The target is a STAS domain-containing protein from Jatrophihabitans, possibly just one domain of it: MAASAPHEHRPAEAVPFVGVEVATLSADHLRASLRVTGTVLPSSAPMLTSVLRTHLASGRRYLRVDLAAASVTDPEVIQTLVAARRSVSALGGMLVFDNAGPRVVDAIRRATLYVRADQLTSAS

Our starting antibody Fv, its heavy and light chains each numbered sequentially: VH: EVQLVESGGGLVQPGGSLRLSCAASGFTLSNYLIHWVRQAPGKGLEWVASISTVGGITYYADSVKGRFTISADTSKNTAYLQMNSLRAEDTAVYYCAREPLLNLGGEFDYWGQGTLVTVSS VL: DIQMTQSPSSLSASVGDRVTITCRASQSIGIFLAWYQQKPGKAPKLLIYSASTLQSGVPSRFSGSRSGTDFTLTISSLQPEDFATYYCQQYVDDDPLTFGQGTKVEIK

The predicted pose of the binder on its target:
Amino acid sequence: MAASAPHEHRPAEAVPFVGVEVATLSADHLRASLRVTGTVLPSSAPMLTSVLRTHLASGRRYLRVDLAAASVTDPEVIQTLVAARRSVSALGGMLVFDNAGPRVVDAIRRATLYVRADQLTSAS
Amino acid sequence: EVQLVESGGGLVQPGGSLRLSCAASGFTLSNYLIHWVRQAPGKGLEWVASISTVGGITYYADSVKGRFTISADTSKNTAYLQMNSLRAEDTAVYYCAREPLLNLGGEFDYWGQGTLVTVSS
Amino acid sequence: DIQMTQSPSSLSASVGDRVTITCRASQSIGIFLAWYQQKPGKAPKLLIYSASTLQSGVPSRFSGSRSGTDFTLTISSLQPEDFATYYCQQYVDDDPLTFGQGTKVEIK
């Protein structure tokens, strides 16, 4: 749906498609590539995190999310993406956001400072 | 049934050391962060340290950096907190708790019963 | 660092009362907030996560809500087993845990 819808009612009764689409472009036993289309808001971010959870439950740990067709500027959505990246890293994987806008890039750059794996000492 | 059981608490003099254990059952550590949270008598909750076994990532509160070391042994499904150079202010009940990583959340859904550490001369 | 300011520090209430506990974050934390209940001598128990999602097995008289950086735990009709200390916790910061100082709910 183009941005021609002048005014919409909340909640989701007879509203034309106005929202977020998350498509899996490819997947294998370890990896998945996704594309997000539309403006991601706090109310629609669960569509993305639900797809990510499904891939993680299937054992995938290397996830790419293409944001070229998406708008991600809401601070709460960005916090959700950063938290997801942290959890995937803690699972021994990697979550990458391709074509991310500057707010997402800045948030990820700040979060990258938590890598301490090489400094960990094992229990005796 | 999901359980976390802490052990290794006790009485120790200032400057001493203790090693706490957090034995997990009903789940494997690989899909969770394990956290240590302490509670001084009559006080609130204070996060201490966290570990991801597969990711090899550790986090420490500033109050314990350089003195405490968190670790895990996946073959025993157990996390540990090595506490060195103990101080009176480290006196607390120490809880371990788990954070499910597959949910992409940060909440602690299960906690152990706690083990008391008393640092006193 | 994100400070969590919890109020009140204590309250007295009767069985059947509606109880409201608030937690204010010093900056935006989105919905990354949990509520825990702790009874004397026991470990904390998760009640609510993501600001308003009820943990499995928790009675429906518990609810959570959010307005900006203000978060509220509500017990719609207080029961004898609800007398406890309640903590909020944020989990958005790089020190993954900051708890509120707690609210003790006492009888009368």

All the structures and binding effects we discuss are computed predictions, not measurements.

We begin with heavy S52K, in CDR-H2. The serine rests against target A90 and hydrogen-bonds to its backbone. In this mutant, predicted recognition of the target is far poorer than in the starting design. No reliable binding pose emerges. A long, charged lysine probably cannot fit where a small hydroxyl meets the target's backbone, so the starting antibody remains our working design.

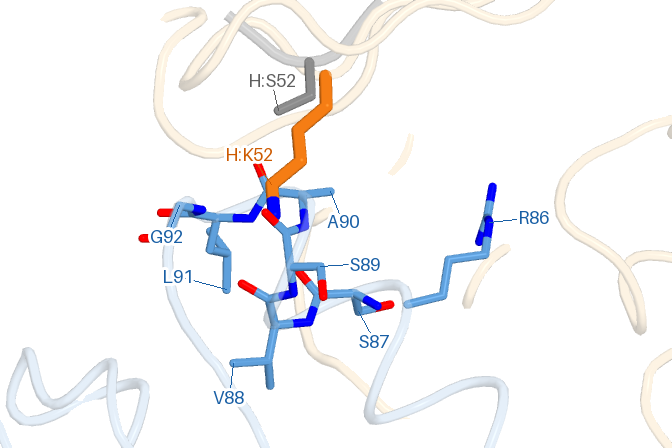
Heavy S52K on the earlier pose, near target S89, A90 and L91, with the old side chain gray, the new one orange and the target blue. Dashes in these pictures mark polar contacts in a single prediction; a bond that most other predictions lack is treated as absent in the text.

Now take heavy V54I, heavy E99R and light F32G together. Heavy V54 touches target L91, heavy E99 forms a salt bridge with target R86, and light F32 lies against target Q79, T80 and A83. With these mutations, the modelled association deteriorates sharply, and the antibody finds no convincing placement. Arginine could repel R86, and glycine removes an aromatic surface, but we cannot assign the blame to any one change.

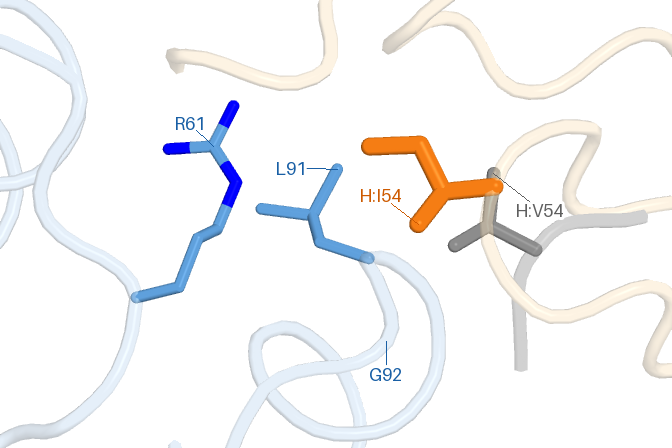
Heavy V54I beside target R61, L91 and G92.

Light F32T changes only that CDR-L1 phenylalanine, which covers the helical target residues Q79, T80 and A83. In our computational screen, it is predicted to weaken binding greatly. Again we get no trustworthy pose. Threonine, like glycine, probably leaves bare a patch that the broad ring covers well.

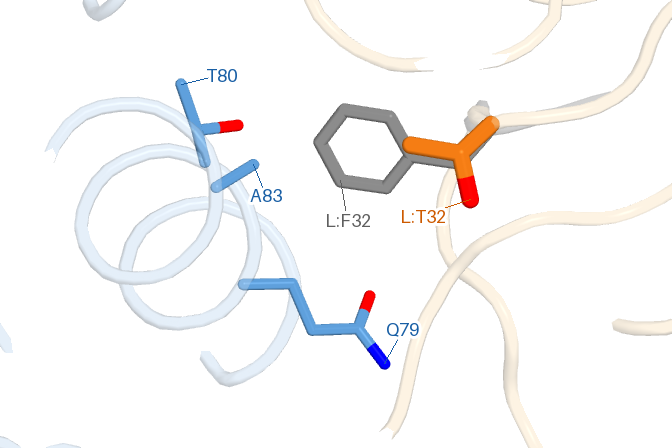
Light F32T on the earlier pose, facing target Q79, T80 and A83.

Next come heavy I51Q, L102I and L104Y. I51 has no steady target contact. In CDR-H3, L102 touches target L56 and L91, while L104 nestles among target L52, R53, L56 and A84. Due to these mutations, the predicted interaction is badly undermined, leaving no dependable pose. Reshaping the leucines may spoil a snug hydrophobic fit, though the glutamine could also disturb the antibody itself.

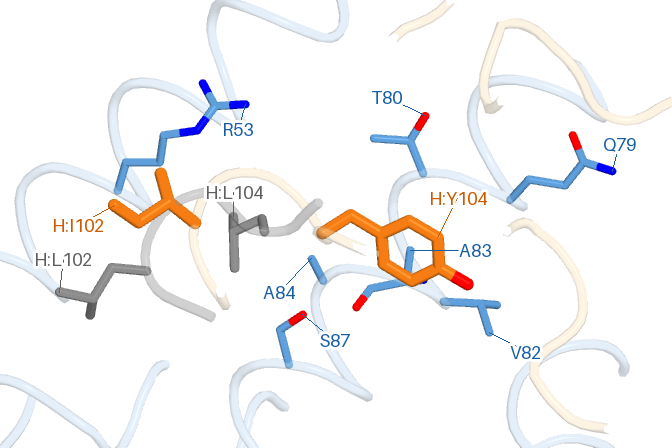
Heavy L104Y and L102I on the earlier pose, with target residues including R53, A83, A84 and S87.

Heavy T53P alters a CDR-H2 residue that makes no lasting contact with the target. In this mutant, predicted recognition is improved over the working design. The proline makes no steady contact either, and neighboring heavy V54 loses its packing against target L91, so contacts do not explain the gain. Perhaps proline stiffens the loop in a useful shape. We carry it forward.

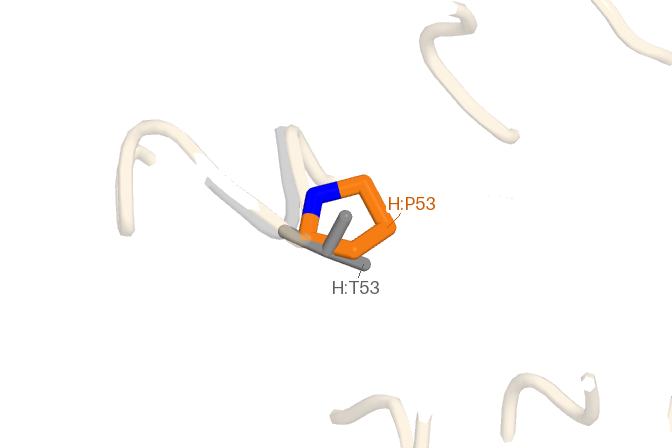
Heavy T53P, with no target residue near enough to show.

Over in CDR-L3, light D95T replaces an aspartate with no consistent partner on the target. With D95T, the modelled association seems to hold. The threonine grazes target Y114, and light D93 gains a salt bridge to target R86. Evidently these add little overall, and we keep the aspartate.

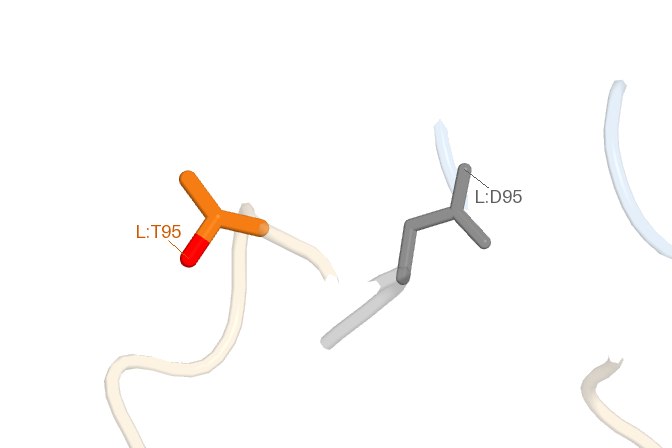
Light D95T, with the old binder laid onto the new pose and no target residue close enough to draw.

Back in CDR-H3, we have heavy L101T. This leucine sits against target S87, A90 and L91. Our screen predicts much weaker binding, and it cannot place the antibody with confidence. A shorter, more polar side chain probably fails to cover this largely nonpolar patch.

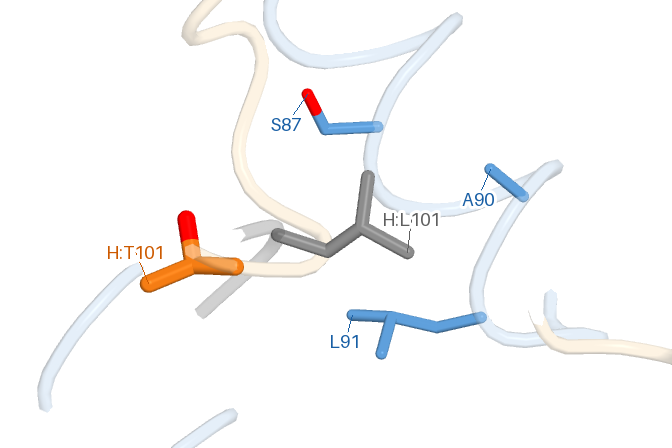
Heavy L101T on the earlier pose, beside target S87, A90 and L91.

What about heavy L101I, which offers the same target residues a side chain of leucine's size and hydrophobicity? Due to this mutation, the predicted interaction is severely undermined, again without a credible pose. So hydrophobicity alone seems insufficient. Isoleucine and threonine both branch right beside the backbone, which may suit neither the loop nor the space it fills. Leucine stays.

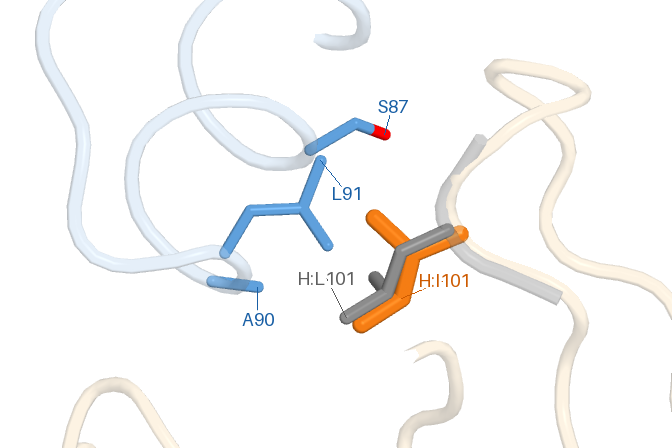
Heavy L101I beside target S87, A90 and L91.

The next mutant combines light I31Y, D93N and D94L. I31, in CDR-L1, and D93, in CDR-L3, have no steady target contacts, while D94 now packs against target R86 and forms a salt bridge with it. Here, predicted recognition is better than in the working design. Light Y31 has no steady contact, N93 brushes R86, and L94 keeps the packing without the salt bridge. Light D95 also gains a hydrogen bond and packing with target Y114. Thinning out a run of aspartates may help the loop settle, but no single mutation can claim the credit. All three enter the working design.

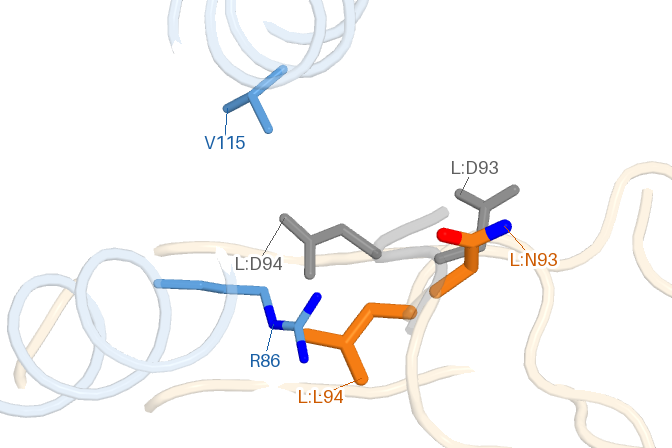
Light D94L and D93N, with target R86 and V115.

Heavy I57L changes a CDR-H2 residue that leans on target S89. With I57L, the modelled association seems about the same. The leucine makes only glancing contact with target S89, A90 and Q119. This position appears less particular about shape than heavy 101, and we retain isoleucine.

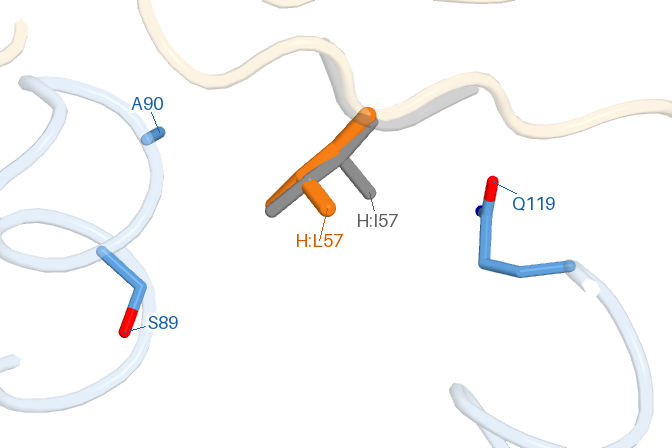
Heavy I57L near target S89, A90 and Q119.

Now consider heavy E99T, at the base of CDR-H3. The glutamate originally paired with target R86, but in the working design it has no steady target contact. In our screen, this mutation is predicted to strengthen binding. Threonine gains no regular contact, so any explanation is indirect: removing a charge that has lost its partner may lower the cost of shedding water. It joins the working design.

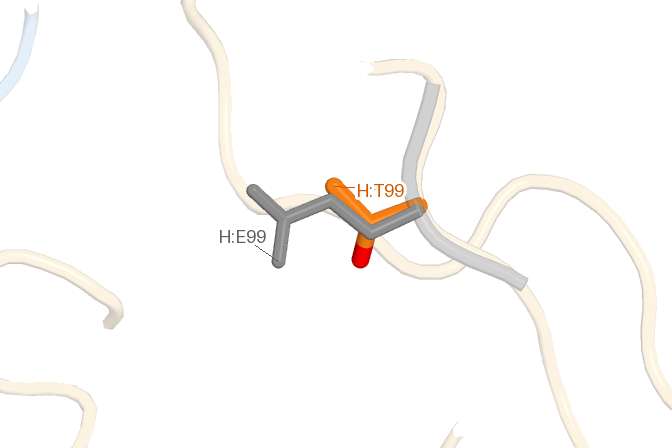
Heavy E99T, with no target residue within drawing distance.

Heavy T58H, in CDR-H2, replaces a threonine that only skims target D118. The predicted interaction is essentially undisturbed. Histidine has no persistent contact, suggesting that the original touch matters little. We leave the threonine in place.

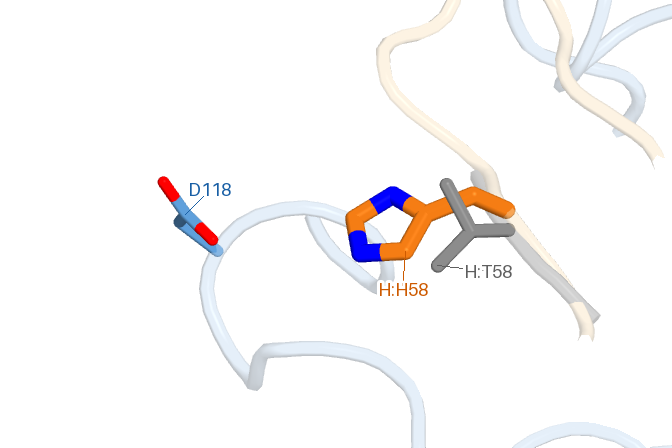
Heavy T58H near target D118.

Heavy L104S takes us to the CDR-H3 leucine now surrounded by target T49, L52, R53, L56 and A84. In this mutant, predicted recognition is far poorer than in the working design, and no reliable pose is found. Serine probably leaves a hydrophobic pocket unfilled. The earlier mutant carrying tyrosine here also fared badly, which is compatible with a leucine-sized pocket, although it carried other mutations.

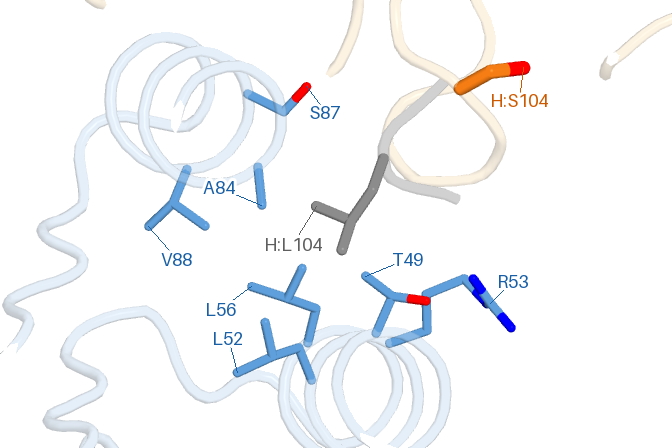
Heavy L104S on the earlier pose, among target T49, L52, R53, L56 and A84.

Light S28G changes a CDR-L1 residue whose backbone hydrogen-bonds to target Q79. With S28G, the modelled association holds roughly steady. Glycine keeps that bond, which likely explains why the side chain is dispensable. Light Y91 loses its backbone hydrogen bond to target R86 at no evident cost. The working design keeps serine.

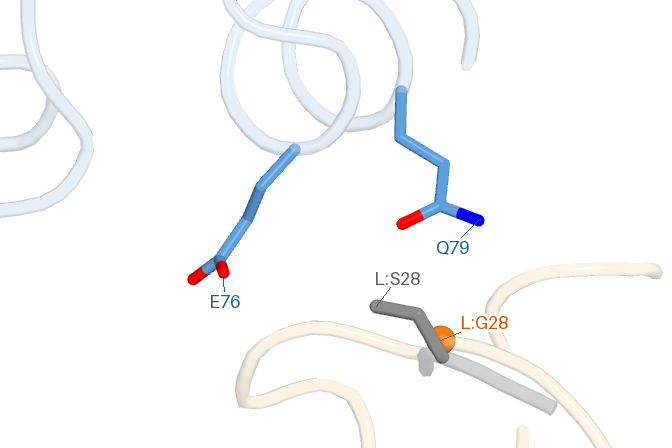
Light S28G near target E76 and Q79.

Light N93W replaces the CDR-L3 asparagine that lightly touches target R86. Our screen predicts that it weakens binding considerably. Tryptophan does pack against target V82 and R86, but light Y91 and V92 lose their backbone hydrogen bonds to R86. The bulky ring probably pushes the loop and the arginine out of alignment, so we do not adopt it.

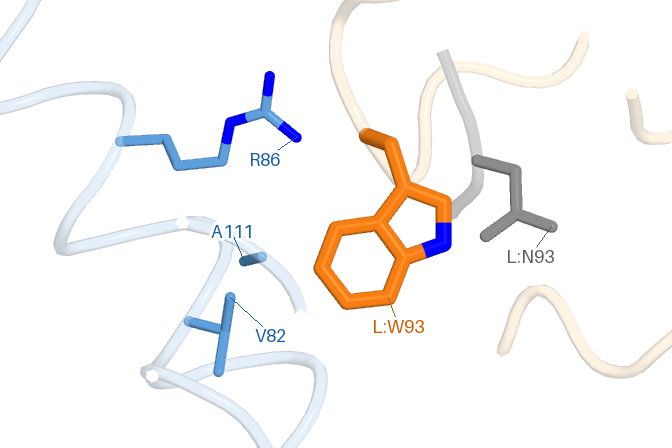
Light N93W with target V82, R86 and A111.

That leaves our overall best, carrying heavy T53P and E99T with light I31Y, D93N and D94L. It is predicted to bind far better than the starting design, through a confidently modelled interface.

Here is its sequence: VH: EVQLVESGGGLVQPGGSLRLSCAASGFTLSNYLIHWVRQAPGKGLEWVASISPVGGITYYADSVKGRFTISADTSKNTAYLQMNSLRAEDTAVYYCARTPLLNLGGEFDYWGQGTLVTVSS VL: DIQMTQSPSSLSASVGDRVTITCRASQSIGYFLAWYQQKPGKAPKLLIYSASTLQSGVPSRFSGSRSGTDFTLTISSLQPEDFATYYCQQYVNLDPLTFGQGTKVEIK

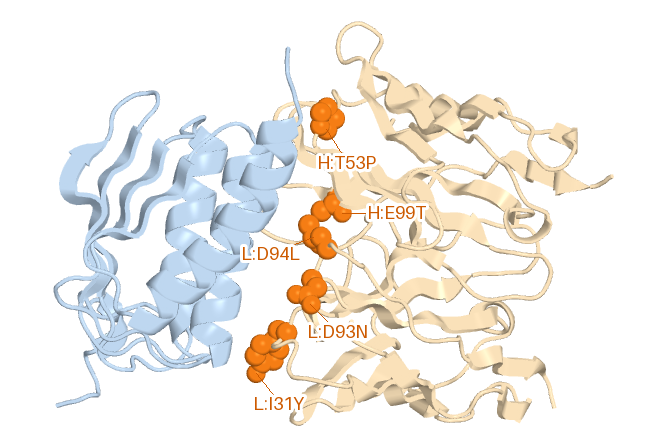
The final complex, with the target pale blue, the antibody pale orange and the mutated side chains as orange spheres.

So what does this target want? The predictions favor a hydrophobic CDR-H3, with leucine at heavy 101 against target S87, A90 and L91, and leucine at heavy 104 in the pocket around target L52, L56 and A84. Heavy L102 sits between target L56 and L91, though it was never changed alone. They also favor a small serine at heavy 52 beside target A90, and an aromatic ring at light 32 over target T80 and A83.

Around target R86, the preferred arrangement is backbone hydrogen bonding from CDR-L3 and packing from light L94, with a modest side chain at light 93. A salt bridge to this arginine appears unnecessary. Just behind the contact surface, the predictions favor proline at heavy 53 and an uncharged threonine at heavy 99, while light 28 and 95 and heavy 57 and 58 tolerate the replacements tried.

What they advise against is shrinking the hydrophobic anchors, branching next to the backbone at heavy 101, and adding bulk at heavy 52 or light 93.